# Tuning a nanobody against bacterial ribosome hibernation promoting factor

A tryptophan in a short loop marked this site on ribosome hibernation promoting factor, a bacterial protein that helps keep idle ribosomes inactive. Near it lay a phenylalanine and charged helical residues. All structures and effects described here were predicted by a model, and none was tested experimentally.

Target sequence: MNIHIQARSFALTDSLREYIERRLRFALGWADDRLRQISVRLSDENGPRGGEDKRCRIQITLRGAPSVVIDDTEADLYVAIDRAADRAGRSVARRLERQRDYRQGPSPATTPADPITLSLR

Starting nanobody: QWQLVESGGGLVQAGGSLRLSCTASGFTGRILLMGWYRQTAGNEREWVAFINIRGKTWYADSVKGRFTISRDNAKNTVYLQMNSLKPEDTAVYYCAATGLSGGILDSYWGQGTPVTVSS

In silico complex, binder last:
Amino acid sequence: MNIHIQARSFALTDSLREYIERRLRFALGWADDRLRQISVRLSDENGPRGGEDKRCRIQITLRGAPSVVIDDTEADLYVAIDRAADRAGRSVARRLERQRDYRQGPSPATTPADPITLSLR
Amino acid sequence: QWQLVESGGGLVQAGGSLRLSCTASGFTGRILLMGWYRQTAGNEREWVAFINIRGKTWYADSVKGRFTISRDNAKNTVYLQMNSLKPEDTAVYYCAATGLSGGILDSYWGQGTPVTVSS
């Protein structure tokens, strides 16, 4: 997976980078062959005011599908990362669900439409 | 309704081997990712390895070259072959999985299997 991480207003430590990479691997590793790039932006929106001010933005560029963008703001940075990663995984699943390789379960065999049905398309 | 069931934990001497397994039972969708975490007393859960539905694997640096993850998609089972075990590998090992059913993507954890490596 190709992951690019930027942090604004606080340090991007090796531990934080490793955590983000593991968390995204868990949420998105199932779709590795369809991921072109993942961009993560972390910021502190309100600084010392407190409240829900830790933001995690994830943008995912997919092969052959529109990009996915998730934006999550929480009081705790790791909570923002976890929720953004989970939402990203679910959004990618919905985006790819329309494609043959990721549809839920084997489809039942369908009888080919008779000629009259095809003519009505 | 569905659950992850781990097995294969136990007591082994340093340098020995164990094979953990984890089976997802009762699941009617597709299991896209399976893997292992471990936890020592008083510490955070540490990632060990992942394997996806297409067979791609990832390992933590601390286990790379000693542990091998594999899966049997027909049985919804993941395995962790642990070789050259060290006392620092002593932990409770948790199975994890990500599944897709009815358009819903969810993640699940097993209850854990203890591994003790004595020196």

At the start, binder L32, L33 and L105 surrounded that tryptophan, target W30, while binder L33, F50 and S107 met target F26. Binder R54 and K56 formed salt bridges with target D33 and D32, respectively. Every replacement was made in the binder, and each mutant was built from and compared with the current lead, initially the starting nanobody.

## 1. L33F+L105D

L33 in CDR1 rested against target F26 and W30, and L105 in CDR3 against target W30, G89, R90 and A93. Predicted affinity fell sharply. No reliable pose emerged, but phenylalanine may have crowded the aromatic patch, or aspartate may have brought charge where a nonpolar group fitted.

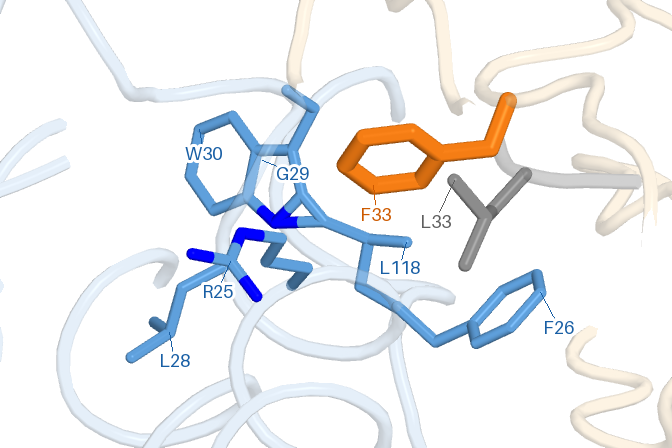
L33F near target F26 and W30, with the old side chain gray, the new one orange and target residues blue. These views use one predicted model apiece and draw its polar contacts as dashes; a bond that most other predictions lack is treated as absent in the text.

## 2. F50V+W58E

In CDR2, F50 lay against target R25 and F26, and W58 covered target R25, G29 and D32. The pair was predicted to be severely damaging, and the binder could not be placed with confidence. Losing broad rings probably cost packing, and glutamate may have repelled target D32.

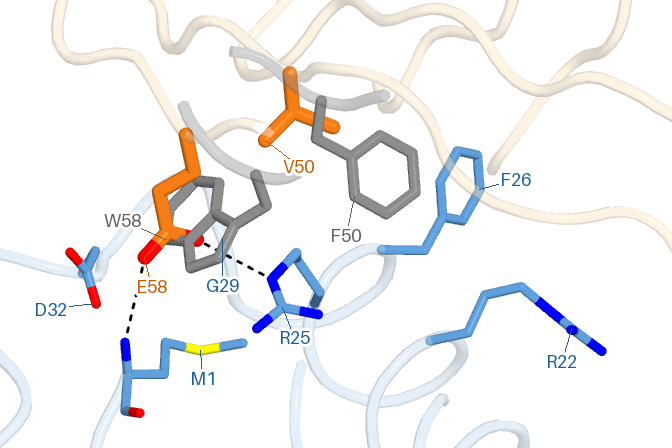
F50V+W58E beside target R25, F26, G29 and D32.

## 3. W58E+L100V+G102H

W58 spanned target R25, G29 and D32; in CDR3, L100 grazed target A93 and Y102, and G102 grazed target Q104. Predicted affinity was far lower, with no dependable pose. W58E removed the most substantial contact and was the likeliest cause, though it was never tried alone.

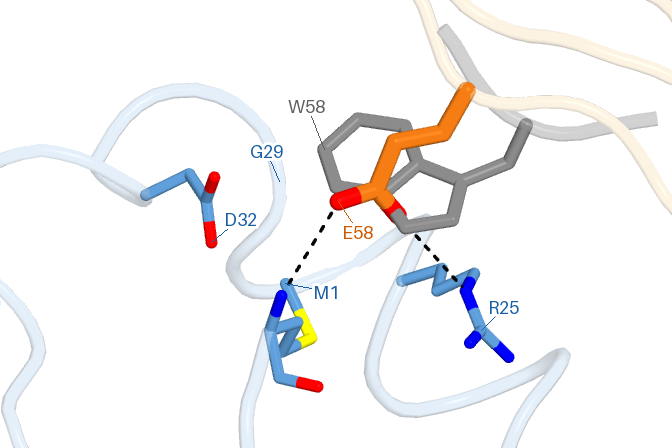
W58E with target M1, R25, G29 and D32.

## 4. R30L+T98V+S101R

R30 in CDR1 hydrogen-bonded to the backbone of target D101, while T98 and S101 in CDR3 brushed target F26 and Q104, respectively. Predicted affinity rose, and this mutant became the current lead.

In a shifted pose, V98 packed against target F26 and binder L33 gained target G29; L30 and R101 had no stable partner. Valine has a methyl where threonine has a hydroxyl, which plausibly suited the phenyl ring, although its contribution was not isolated.

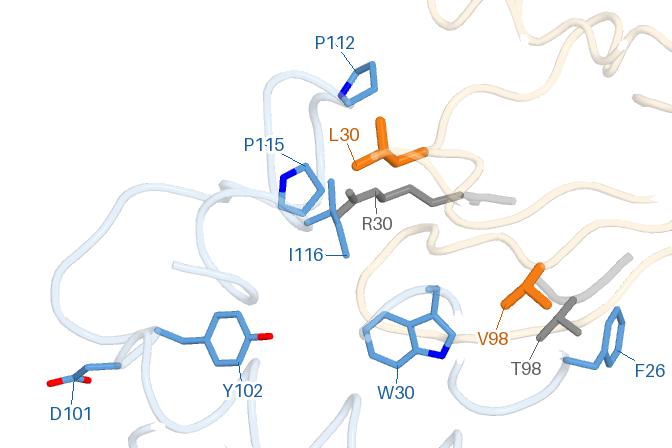
R30L+T98V with target F26, W30, D101 and Y102.

## 5. L33W+L105R

L33 contacted target F26, G29 and W30, and L105 sat between target W30 and the helix bearing G89, R90 and A93. Predicted affinity dropped steeply. The pose was uncertain, but either larger side chain may have overfilled a space suited to leucine, and arginine risked repelling target R90.

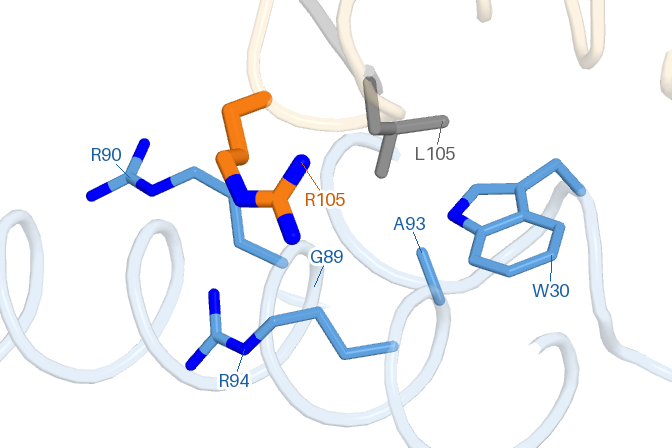
L105R, laid onto the earlier design's pose, near target W30, R90 and A93.

## 6. L32P+G102M

L32 in CDR1 leaned on target W30, whereas G102 had no lasting contact. The combination was predicted to be strongly damaging. P32 still met target W30 and M102 skimmed target E97 and P106, but the pose moved and binder A96 lost target F26. Adding proline or removing glycine may have distorted a loop.

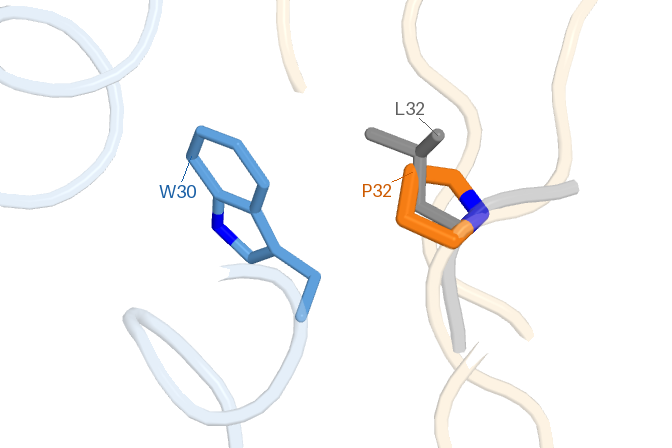
L32P beside target W30, with the old binder laid onto the new pose.

## 7. L30I+F50N

L30 had no stable partner, while F50 contacted target R25 and F26. Predicted affinity was much lower, and no trustworthy pose was found. F50N seemed the likelier cause, since a small amide cannot offer the flat surface that phenylalanine presents to arginine and aromatic neighbours.

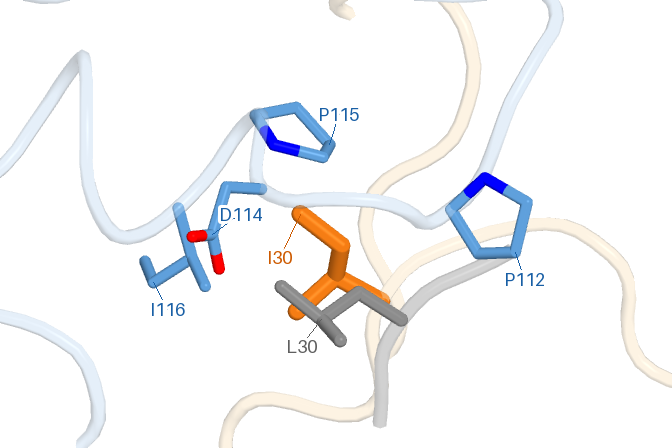
L30I, laid onto the earlier design's pose, near target P112, P115 and I116.

## 8. W58F+V98N

W58 lay across target R25, G29 and D32, and V98 against target F26. A large fall in predicted affinity followed, leaving the pose unresolved. A smaller ring may have covered too little surface, or polar asparagine may have suited target F26 poorly.

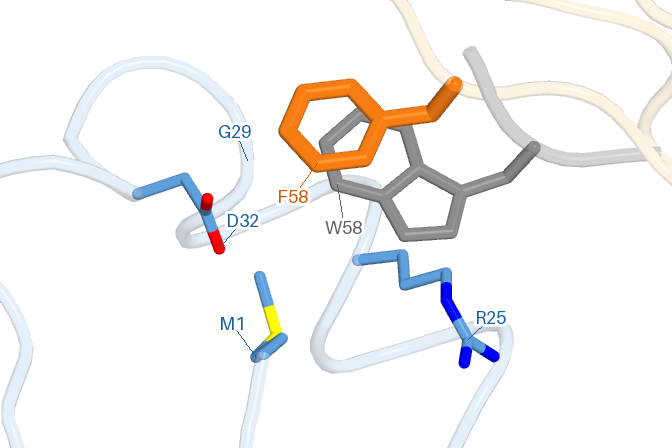
W58F among target M1, R25, G29 and D32.

## 9. L30V+A96T

L30 still lacked a steady contact, and A96 in CDR3 touched target F26. The pair was predicted to be advantageous and was carried forward. V30 reached target S119, while T96 kept the contact with target F26. Threonine may have filled that space better, but the gain could have come from either replacement.

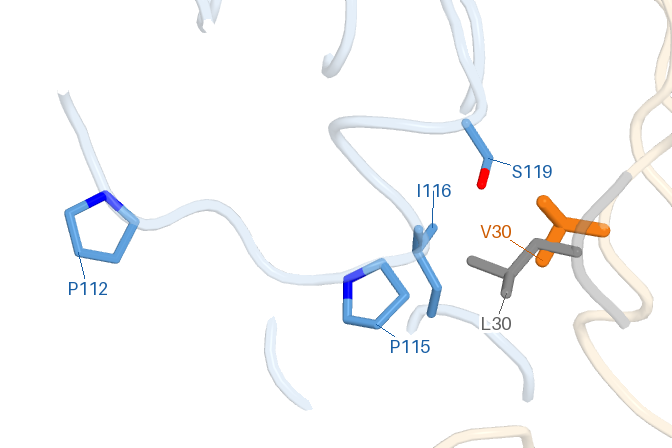
L30V near target P115, I116 and S119.

## 10. L32V+D106P

L32 touched target W30 and I116, and D106 in CDR3 formed a salt bridge with target R90. The pair was predicted to be tolerated, with essentially no change, and the current lead stayed.

V32 retained target W30, but P106 had no stable partner. As the pose shifted, binder N52 and L100 gained packing with target W30, and binder R54 bridged to target D101. Binder L33, T96 and L105 lost target G29, F26 and R90, respectively, so gains and losses perhaps cancelled.

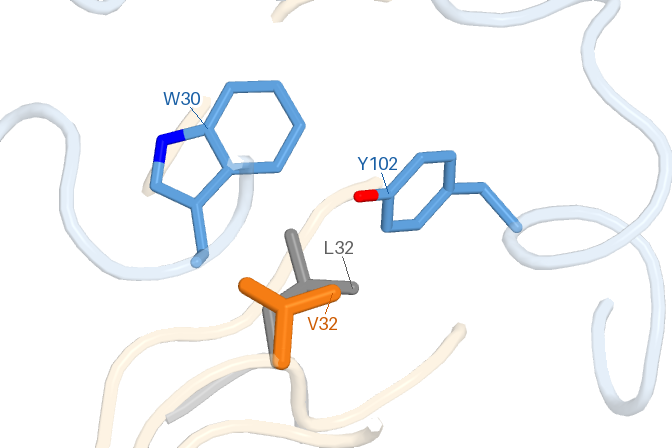
L32V with target W30 and Y102, the old binder laid onto the new pose.

## 11. L33I+R54N

In the current lead, L33 met target G29, and R54 in CDR2 formed salt bridges with target D33 and D114. Predicted affinity fell heavily, without a reliable pose. Neutral asparagine could not preserve those charge pairs, a plausible cause, though isoleucine's branching may also have fitted badly.

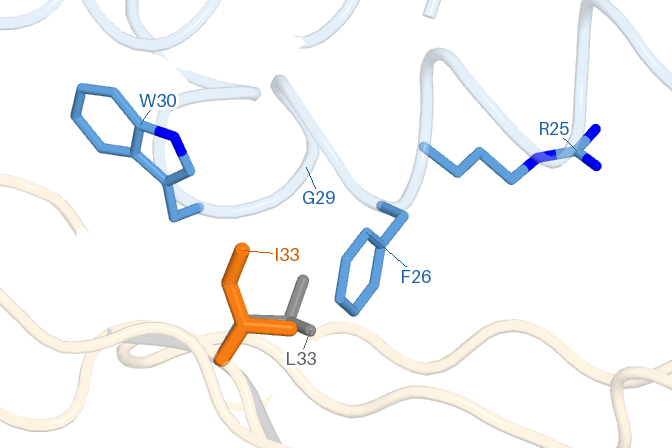
L33I, laid onto the earlier design's pose, beside target F26, G29 and W30.

## 12. V30L+I53R

V30 and the CDR2 residue I53 touched the target's tail, at S119 and I116, respectively. Predicted affinity was higher, making this mutant the current lead.

The pose adjusted, with L30 against target Y102 and Q104 and R53 hydrogen-bonded to the backbone of target D101. Leucine had found no steady partner at this position earlier, so arginine's long reach may have helped bring the target loop alongside it.

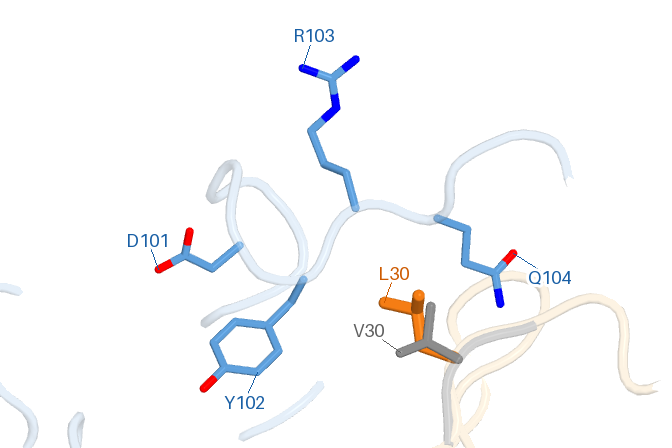
V30L near target D101, Y102 and Q104, with the old binder laid onto the new pose.

## 13. L32W+L100N

L32 nestled against target W30 and Y102, while L100 lightly touched target A93, Y102 and Q104. Predicted affinity was far lower. In a shifted pose, W32 met target R94 instead and N100 had no stable contact. Binder L30 lost target Y102 and Q104, and binder W58 lost target M1. Tryptophan may have been too bulky for leucine's place.

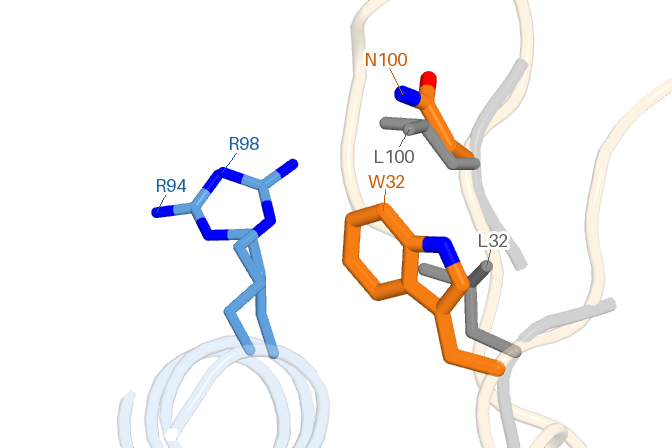
L32W+L100N with target R94 and R98, the old binder laid onto the new pose.

## 14. T96N+G103P+L105G

In CDR3, T96 contacted target F26, G103 brushed target E97 and Q104, and L105 met target W30, G89, R90 and A93. The set was predicted to be severely damaging. The binder sat differently, with N96 unengaged, P103 grazing target R90 and G105 grazing target D86. Deleting the leucine side chain probably removed an anchor, though the other replacements may have contributed.

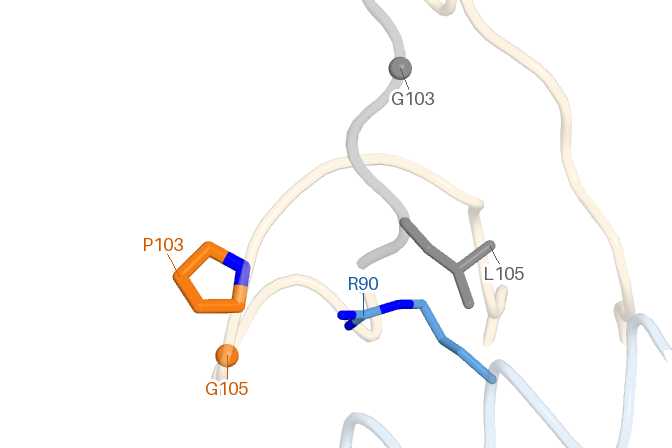
G103P+L105G near target R90, with the old binder laid onto the new pose.

## 15. R53I+R101S

R53 bonded to the backbone of target D101, and R101 just reached target Q104. Restoring both starting residues lowered predicted affinity. I53 skimmed target I116, S101 had no steady partner, and binder R54 gained a salt bridge with target D114. Binder L30 lost target Y102 and Q104, consistent with R53 supporting that packing.

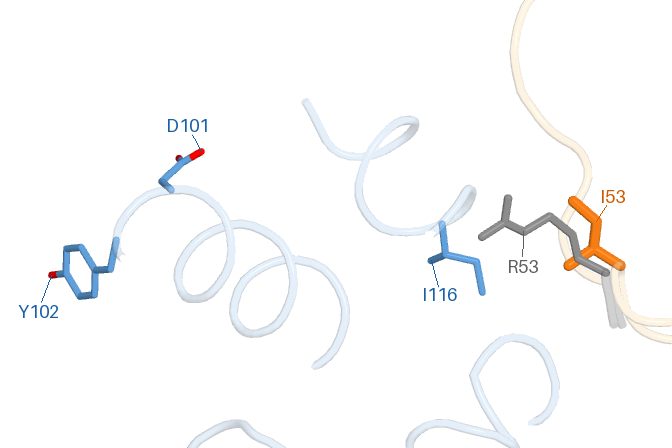
R53I beside target D101, Y102 and I116.

## 16. N52V+L100Y+R101H

N52 in CDR2 hydrogen-bonded to the backbone of target G29; L100 brushed target A93, Y102 and Q104, and R101 also grazed that glutamine. Predicted affinity fell.

V52 packed against target G29 and W30, Y100 grazed target A93, and H101 was unengaged. The pose shifted, and binder L30 and R53 lost their contacts with the target loop. The new packing apparently did not repay these losses and the missing N52 bond.

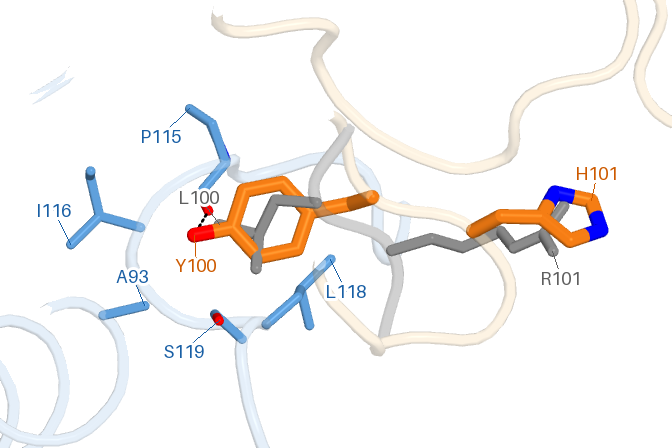
L100Y+R101H near target A93, P115 and I116, with the old binder laid onto the new pose.

## 17. R53Y+V98A+S107P

R53 held the backbone of target D101, while V98 and S107 in CDR3 contacted target F26. Predicted affinity dropped sharply.

Y53 only brushed target W30, and target F26 kept its contact with P107 but not A98. In the shifted pose, binder I104 gained target R90, but binder L30 lost target Y102 and Q104, and binder W58 lost target M1. The missing hydrogen bond and the shortened valine were both plausible causes.

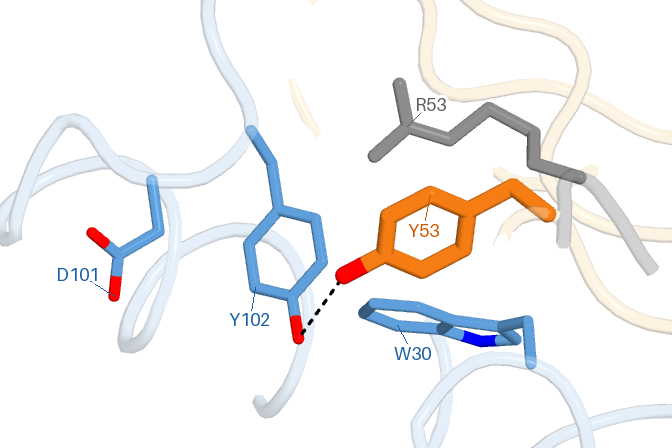
R53Y with target W30, D101 and Y102.

## 18. F50W+G103L

F50 rested on target R25 and F26, and G103 lightly met target E97 and Q104. The pair was predicted to be strongly damaging. The binder adopted another pose, with W50 against target W30 and L103 lacking a stable partner. The larger ring may not have fitted, or CDR3 may have needed glycine's flexibility.

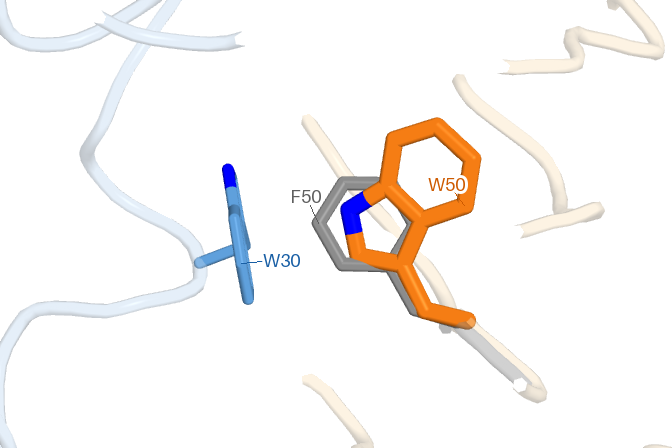
F50W beside target W30, with the old binder laid onto the new pose.

## What the target wanted

Mutant 12 was the best design overall. It carried R30L+I53R+A96T+T98V+S101R, and its predicted affinity was far higher than the starting nanobody's, with a confidently modelled interface.

Final nanobody: QWQLVESGGGLVQAGGSLRLSCTASGFTGLILLMGWYRQTAGNEREWVAFINRRGKTWYADSVKGRFTISRDNAKNTVYLQMNSLKPEDTAVYYCTAVGLRGGILDSYWGQGTPVTVSS

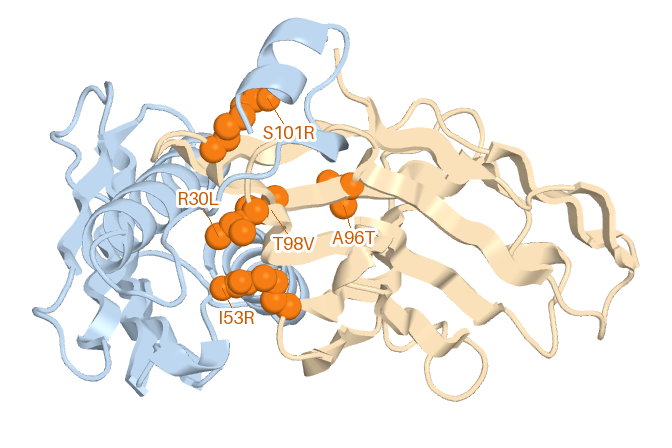
The final complex, with the target pale blue, the binder pale orange and side chains that differ from the start as orange spheres.

The predictions favored closely fitted, mostly nonpolar packing around target F26 and W30: binder leucines at 33 and 105, a modest aliphatic residue at 32, and compact T96 and V98. Alongside these, they favored binder F50 and W58, whose rings lay against target R25 and its neighbours.

Around that core, the favored design used binder N52 and R53 to hydrogen-bond to the target backbone, binder R54 and K56 to pair with target aspartates, and binder L30 to cover target Y102 and Q104.

The predictions argued against charged or amide side chains in the core, resized rings at binder 50 and 58, aromatic bulk at binder 32 and 33, and loss of the CDR2 arginines. Because replacements always came in groups, each single-position preference remained an inference.